# Side-chain swaps in a minibinder against a hemerythrin-like protein

The target is a hemerythrin-like domain-containing protein from an Acidobacteriota bacterium.

Target sequence: MANQCIQHLLEEHRAAERVLDAFDAFLDRLEASPAWTAAHEEAFAPIRAFLAGHWPAHRQKEEQLFFPVLEAFLPRDAGPLEVLRGEFEEIAGETDRVLLSANLIAHGGVHAKTLHAFQRAARALCQLLRDHIYKVDRVLFPMVARQLPPEKDGELLAAMHAAGRSRATAGFRMRSS

Starting binder sequence: MTKEQAKEALKVALDFFKQRPRKHTMKSTKSLFKELGPKLSKEDRKELKKEFKEAVKKYKKSQ

Folding the sequences together gives this model.
Amino acid sequence: MANQCIQHLLEEHRAAERVLDAFDAFLDRLEASPAWTAAHEEAFAPIRAFLAGHWPAHRQKEEQLFFPVLEAFLPRDAGPLEVLRGEFEEIAGETDRVLLSANLIAHGGVHAKTLHAFQRAARALCQLLRDHIYKVDRVLFPMVARQLPPEKDGELLAAMHAAGRSRATAGFRMRSS
Amino acid sequence: MTKEQAKEALKVALDFFKQRPRKHTMKSTKSLFKELGPKLSKEDRKELKKEFKEAVKKYKKSQ
């Protein structure tokens, strides 16, 4: 049974999955008809916002707030937590590649090599994100839901909301340019 | 770490590997068996190790 802090993270996973579906559709269209028009920029904007802002904020909640709870049940430096931390780094790397190549395309035009690099990184990233979400949802959330005390749940939920507010402020400053 | 906690951690690691097989997850799971296996009952260690070996076999066939 989900706690409020787990429900908060689950809702972010559902939102993330909707962005990933839109990203797959965007990539399918790009593969079928290689071009990068104003319409592509408009369609990519929410994907960029997710990758640059919403996902890093979500990762911070998992790594800094949720993982310490898991360490009561799982070894910190081996097994599942080691796997997930490694995945965060892989996701960060592919995110950097996606954002860099999207900027190169937007400013330098559609070149086959740059477009291919974008599509490869984007497909890898979508798979990494889906795999991460699946494991956390399917395996870890149920484990914690049975054992998290209500007062700790309330503390985590408040911290997650605070982290979201700090990230939104940072994202606002970046977007205003 | 209790015997029951060690069992649960290994079951979680096995689920990770079985549901999303990758070389790094296999290696991480193998390492966790080395660390936590001795804390399990003889019966639980045998059962979970068998399950892991079958999952590794399936993964290697798919490569």
């Amino acid at each position: 049974m989900a706690n409020q802090c787990i429900q908060h993270l689950l809702e972010e996973h559902r939102a993330a999955e909707r962005v990933l579906d839109a990203f797959d559709a965007f990539l399918d269209r790009l593969e079928a008809s290689p071009a990068w028009t104003a319409a592509h920029e408009e369609a990519f904007a929410p994907i960029r916002a997710f990758l640059a802002g919403h996902w890093p904020a979500h990762r911070q909640k998992e790594e800094q707030l949720f993982f310490p709870v898991l360490e009561a049940f799982l070894p910190r430096d081996a097994g599942p937590l080691e796997v997930l931390r490694g995945e965060f780094e892989e996701i960060a790397g592919e995110t950097d590649r996606v954002l860099l190549s999207a900027n190169l395309i937007a400013h330098g035009g559609v070149h086959a090599k740059t477009l291919h690099a974008f599509q490869r990184a984007a497909r890898a990233l979508c798979q990494l994100l889906r795999d991460h979400i699946y494991k956390v949802d399917r395996v870890l959330f149920p484990m914690v839901a049975r054992q998290l005390p209500p007062e700790k749940d309330g503390e985590l939920l408040a911290a997650m909301h605070a982290a979201g507010r700090s990230r939104a402020t940072a994202g606002f400053r970046m977007r205003s340019s | 770490m209790t015997k029951e906690q060690a069992k649960e951690a290994l079951k979680v690691a096995l689920d990770f590997f079985k549901q999303r097989p990758r070389k790094h997850t296999m290696k991480s799971t193998k390492s966790l068996f080395k660390e936590l296996g001795p804390k399990l009952s003889k019966e639980d260690r045998k059962e979970l190790k068998k399950e892991f070996k079958e999952a590794v076999k399936k993964y290697k066939k798919s490569q």

All structures and binding effects described here are computed predictions, and none has been measured.

## Trial 1: R22H

With R22H, the modelled interaction gets much weaker. R22 sits in the loop between the binder's first two helices and forms a salt bridge with target E90. Histidine, shorter and mostly uncharged, gives that up for a hydrogen bond to target D131, which is apparently a poor trade here. The starting design remains the baseline.

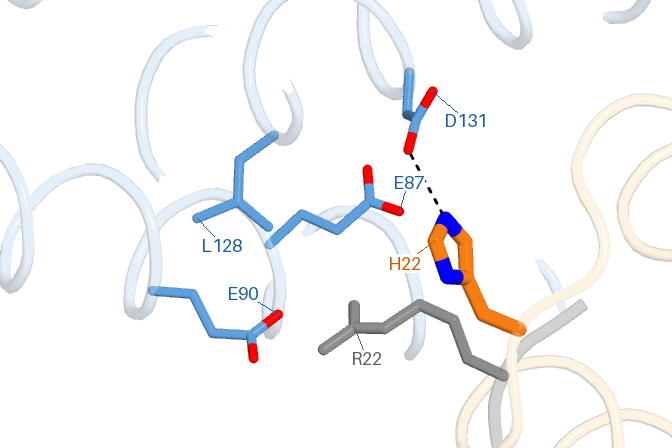
R22H near target E87, E90, L128 and D131, with the old side chain in gray, the new one in orange and target residues in blue. Dashes in these pictures mark polar contacts in a single prediction; the text follows the consensus of the predictions, so the two can differ.

## Trial 2: F16E

F16E comes out far behind in the prediction and is dropped. On the binder's first helix, F16 rests against target P80, V83, L84, K135, V139 and L140, a largely hydrophobic patch. The glutamate variant cannot be placed reliably on the target, so it has no contacts to interpret. Losing the ring and bringing a charge to a greasy surface are both likely costs.

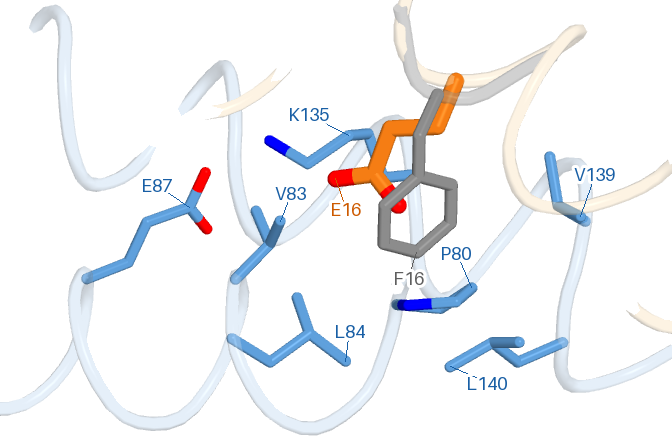
F16E laid onto the baseline pose, with target P80, V83, L84, E87, K135, V139 and L140.

## Trial 3: S28D

The S28D variant is predicted to bind much worse. S28, on the binder's second helix, hydrogen-bonds to target E82 and the backbone of G79. Aspartate lacks serine's donor hydroxyl and would bring a negative charge toward E82. The binder instead adopts another pose, where D28 forms a salt bridge with target R97. That bridge belongs to a poorer arrangement, and the baseline keeps serine.

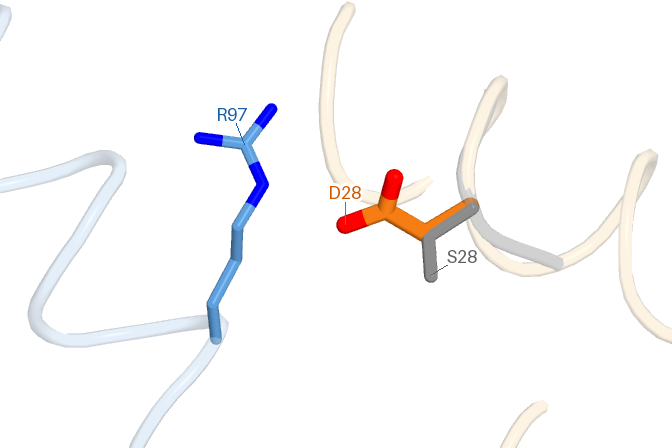
S28D beside target R97, with the old binder laid onto the new pose.

## Trial 4: T25W

T25W is expected to hurt badly. T25, on the binder's second helix, touches target V83, and tryptophan extends that contact to E82 and G86. Elsewhere, binder Q19 shifts from lying against target Y134 toward D131 and K135, binder V12 leaves target L74, and binder R20 loses its packing against D131. The large ring may be nudging the rest of the interface out of place. T25 stays.

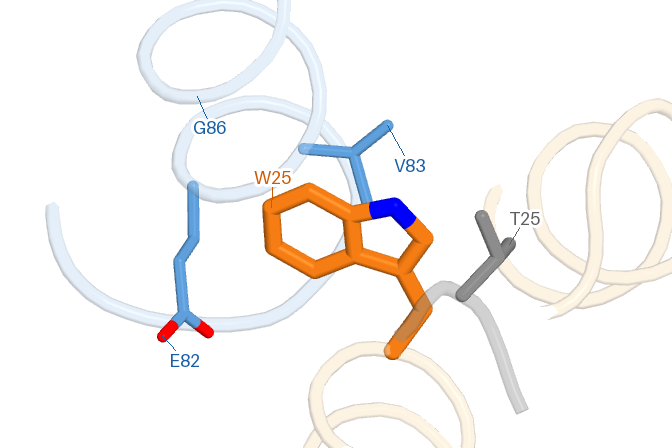
T25W with target E82, V83 and G86.

## Trial 5: L32Y

The modelled interaction gets weaker with L32Y. Further along the second helix, binder L32 lies against P75 and A78 in a target loop. Tyrosine keeps those contacts, adds G79 and P80, and hydrogen-bonds to the P75 backbone. The contacts look richer and do not explain the loss, a reminder that touching more of the target need not improve a design. The swap is discarded.

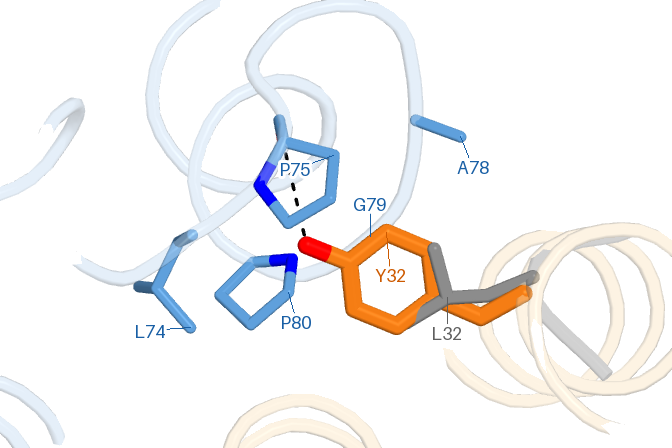
L32Y with target L74, P75, A78, G79 and P80.

## Trial 6: F16N

F16N is predicted to bind far worse, so F16 is retained. Asparagine is neutral, yet this variant also has no dependable placement on the target. Negative charge therefore cannot be the whole problem at this position. A short polar amide is probably unable to cover the surface around target V83, L84 and V139 as the phenyl ring does.

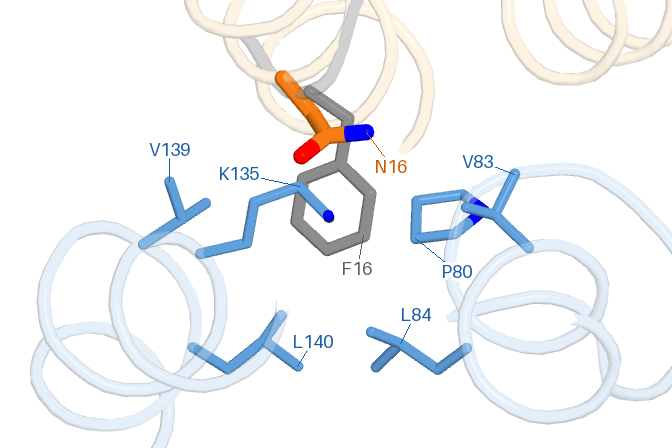
F16N laid onto the baseline pose, with target P80, V83, L84, K135, V139 and L140.

## Trial 7: F16K

Lysine in place of binder F16 falls far behind in the prediction, and the baseline is unchanged. Again the model finds no convincing way to seat the binder. Lysine has a long hydrocarbon stem, but it is narrow, flexible and charged at the tip, which likely makes it a poor substitute for a broad ring on this hydrophobic patch.

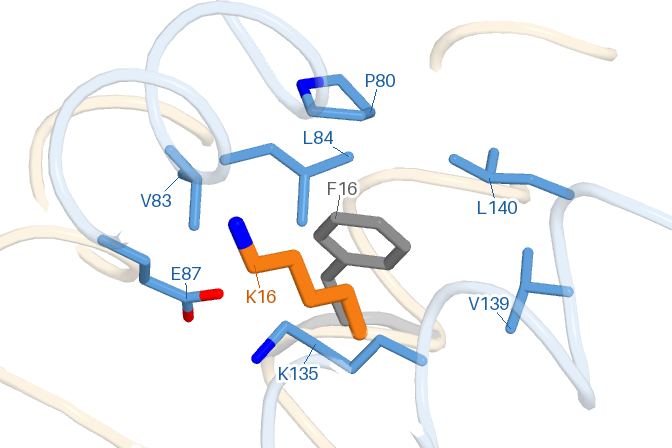
F16K laid onto the baseline pose, with target P80, V83, L84, E87, K135, V139 and L140.

## Trial 8: H24F

With H24F, the modelled interaction gets stronger. H24, on the binder's second helix, makes no consistent contact with the target, whereas phenylalanine settles against target E82 and V83. Binder Q19 also gains a hydrogen bond to target K135. The nonpolar ring plausibly helps by covering valine and the carbon stem of glutamate, from a position that had little contact to lose. H24F becomes the baseline.

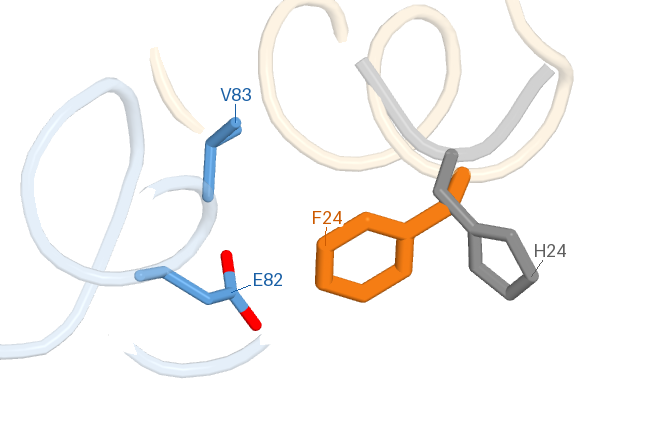
H24F with target E82 and V83.

## Trial 9: A13S

A13S comes out behind the new baseline in the prediction. Binder A13, on the first helix, touches target P80, and serine does too, so the contacts alone show no cause. A reasonable inference is that a hydroxyl is less comfortable than a methyl against the nonpolar proline ring. Serine also favors helices less than alanine does. A13 is kept.

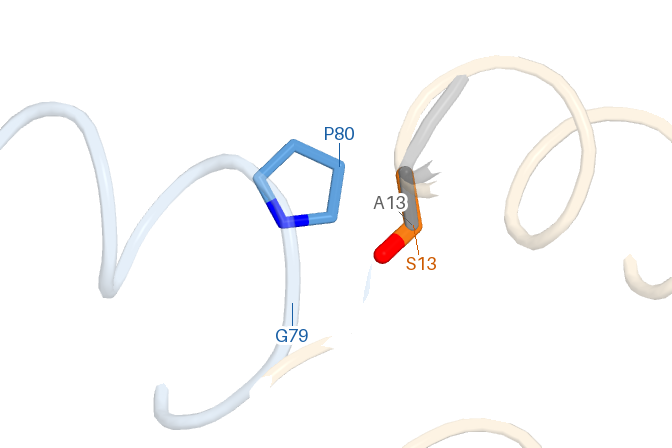
A13S with target G79 and P80.

## Trial 10: R22W

R22W leaves predicted binding about the same. Tryptophan replaces the salt bridge to target E90 with packing against that residue, and binder R20 switches its own salt bridge from target D131 to E90. Binder F24 also reaches target G86, while binder V12 loses L74.

Arginine at 22 is thus replaceable. E90 still has a charged partner here, which may explain why tryptophan fares better than histidine, although the two were tried on different baselines. With no gain, the swap is not carried forward.

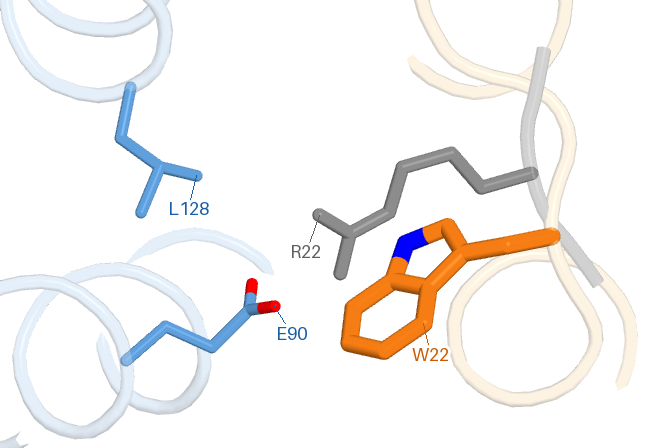
R22W with target E90 and L128.

## Trial 11: S28H

Predicted binding holds roughly steady with S28H. Histidine loses serine's hydrogen bonds to target G79 and E82 but lies against E82 and V83, while binder F24 trades its E82 contact for G86. The new packing seems to compensate for the lost bonds, so this position can accept something larger than serine. The baseline still keeps S28.

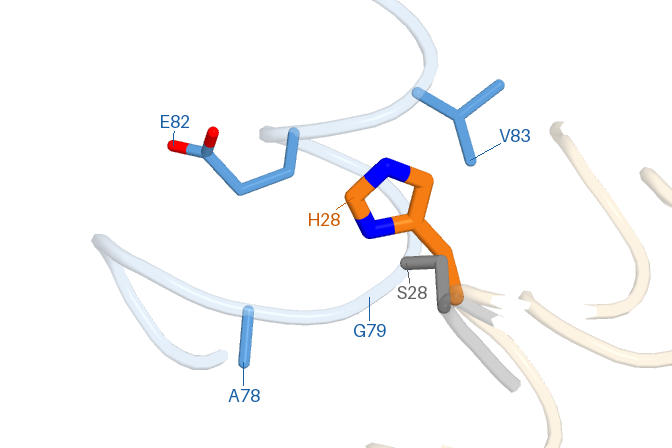
S28H with target A78, G79, E82 and V83.

## Trial 12: S28E

S28E is expected to hurt and is set aside. Glutamate retains a hydrogen bond to the target G79 backbone and touches G79, E82 and V83. However, serine's hydrogen bond to E82 is gone, and two negative side chains now sit close together. Repulsion is the likely penalty, consistent with the poor result for aspartate and the tolerance of histidine.

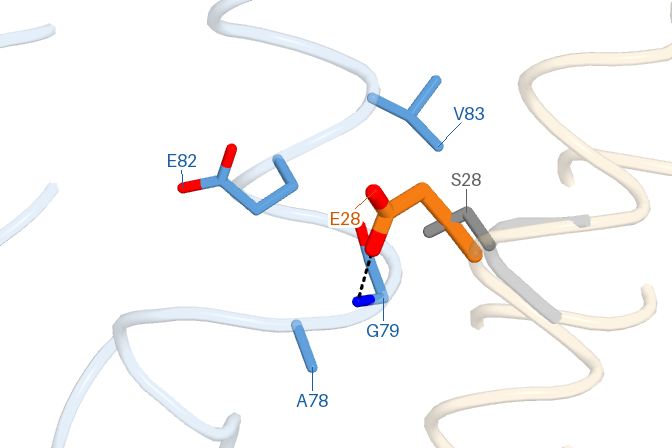
S28E with target A78, G79, E82 and V83.

## Trial 13: F16G

The modelled interaction gets far weaker with F16G, and the swap is rejected. No trustworthy complex emerges. Glycine adds no charge or polar side chain, which suggests that simply removing the ring from the target's hydrophobic patch is very costly. Glycine may also loosen the binder's first helix, and this trial cannot separate the two effects.

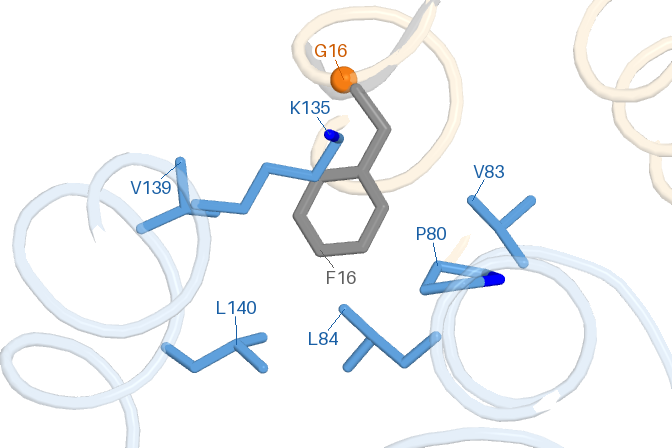
F16G laid onto the baseline pose, with target P80, V83, L84, K135, V139 and L140.

## Trial 14: S28I

S28I lands far behind in the prediction. The hydrogen bonds to target G79 and E82 disappear, and the binder moves to a different arrangement with I28 against target L100. Size alone is an unlikely cause, since histidine is tolerated. Isoleucine branches right next to the backbone and has no polar group, either of which could suit the original site badly. Serine remains.

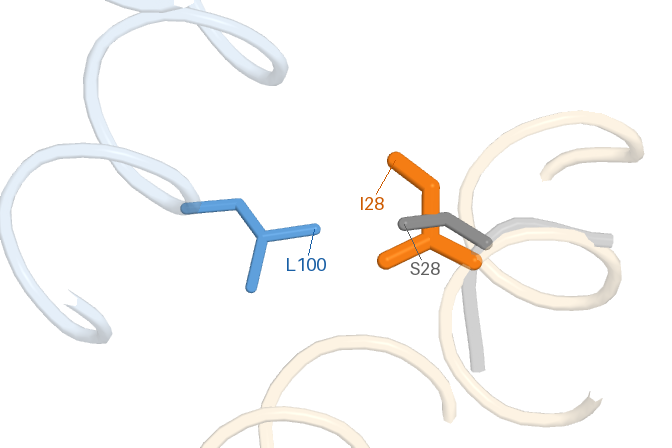
S28I beside target L100, with the old binder laid onto the new pose.

## Trial 15: Q5R

Q5R makes little difference to predicted binding. In the baseline, Q5 near the start of the binder's first helix hydrogen-bonds to the backbone of target A72. The longer arginine instead leans on target F73 and hydrogen-bonds to Q147. This looks like an even exchange of contacts at the edge of the interface, and it is not adopted.

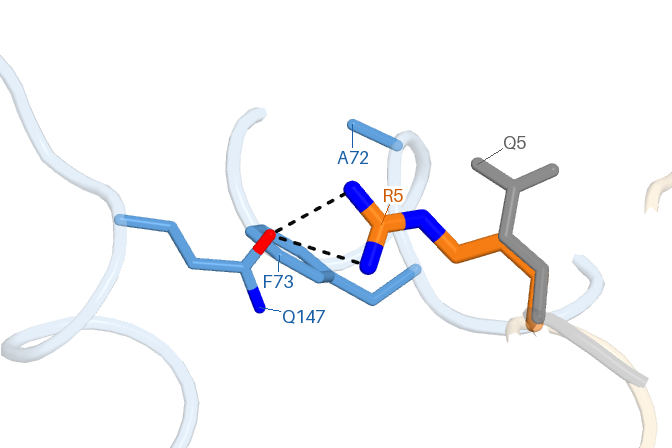
Q5R with target A72, F73 and Q147.

## Trial 16: F16N

Tried again, now on the H24F baseline, F16N is still predicted to bind much worse. The binder's placement is once more too uncertain to read. The extra ring at binder position 24 apparently cannot make up for losing the one that covers target P80, L84 and their neighbors. F16 stays.

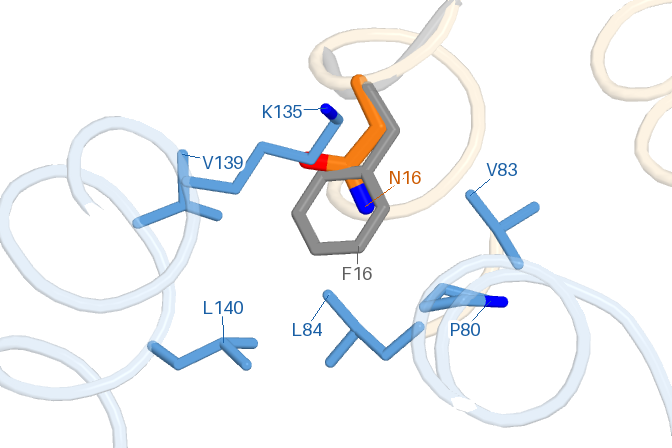
F16N laid onto the H24F baseline pose, with target P80, V83, L84, K135, V139 and L140.

## Trial 17: L32Q

The modelled interaction is essentially unchanged by L32Q. In this baseline, binder L32 touches target P75, A78 and G79, and glutamine keeps A78 and G79 while losing P75. The site seems not to need a strongly hydrophobic residue. Given the earlier loss with tyrosine, moderate size may matter more than polarity. The baseline retains leucine.

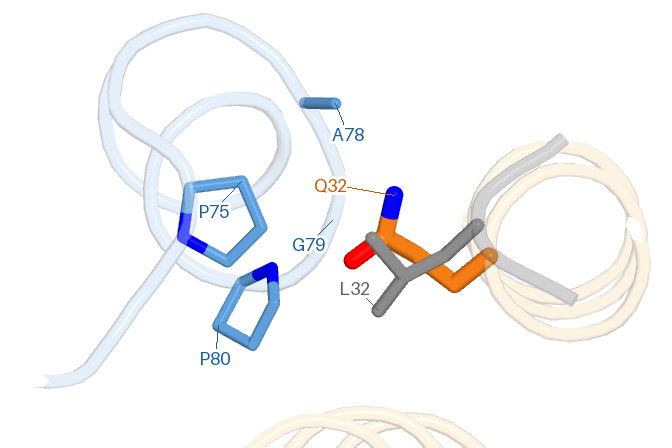
L32Q with target P75, A78, G79 and P80.

## Trial 18: D15E

D15E comes out ahead in the prediction. In the baseline, D15 on the binder's first helix only grazes target V139, whereas glutamate makes fuller contact. Binder R20 also comes to rest against target Q127. The charge is unchanged, so the benefit plausibly comes from the extra methylene reaching the valine, perhaps aided by glutamate's greater preference for helices. D15E joins H24F in the baseline.

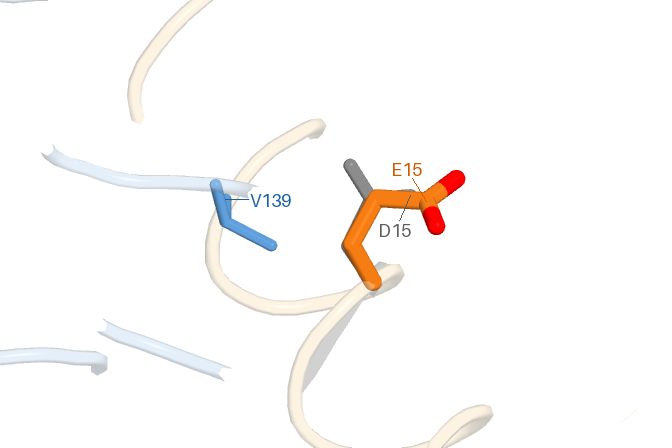
D15E with target V139.

## The resulting design

The best design is D15E/H24F. It is predicted to bind far better than the starting design, and its interface is modelled with confidence.

Final binder sequence: MTKEQAKEALKVALEFFKQRPRKFTMKSTKSLFKELGPKLSKEDRKELKKEFKEAVKKYKKSQ

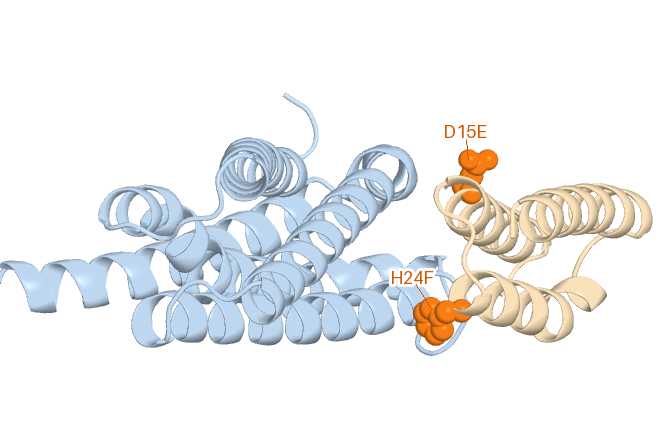
The whole final complex, with the target in pale blue, the binder in pale orange and the side chains changed by D15E/H24F as orange spheres.

## What this target wants from a binder

Above all, the predictions favor a large hydrophobic side chain on the patch formed by target P80, V83, L84, K135, V139 and L140. Binder F16 supplies it, and every charged, polar or tiny replacement tried is strongly disfavored. Binder V12 and A13 extend the nonpolar contact around P80, with alanine preferred to serine at 13.

Next to that patch, the predictions reward side chains that reach surface the binder has left uncovered: phenylalanine at 24 over target E82, V83 and G86, and glutamate at 15 against V139. Bulk is not favored everywhere, as tryptophan at 25 and tyrosine at 32 both add local contacts yet are expected to hurt. Threonine is preferred at 25, and leucine or glutamine serves at 32.

Around the polar rim, the favored design pairs binder R20 with target D131 and binder R22 with target E90, while binder Q19 hydrogen-bonds to D131 and K135. Tryptophan is tolerated at 22, with R20 taking over E90, but histidine is disfavored. Position 5 accepts glutamine or arginine. At 28, facing target G79 and E82, the predictions favor serine or histidine, and argue against both isoleucine and an acidic side chain beside E82.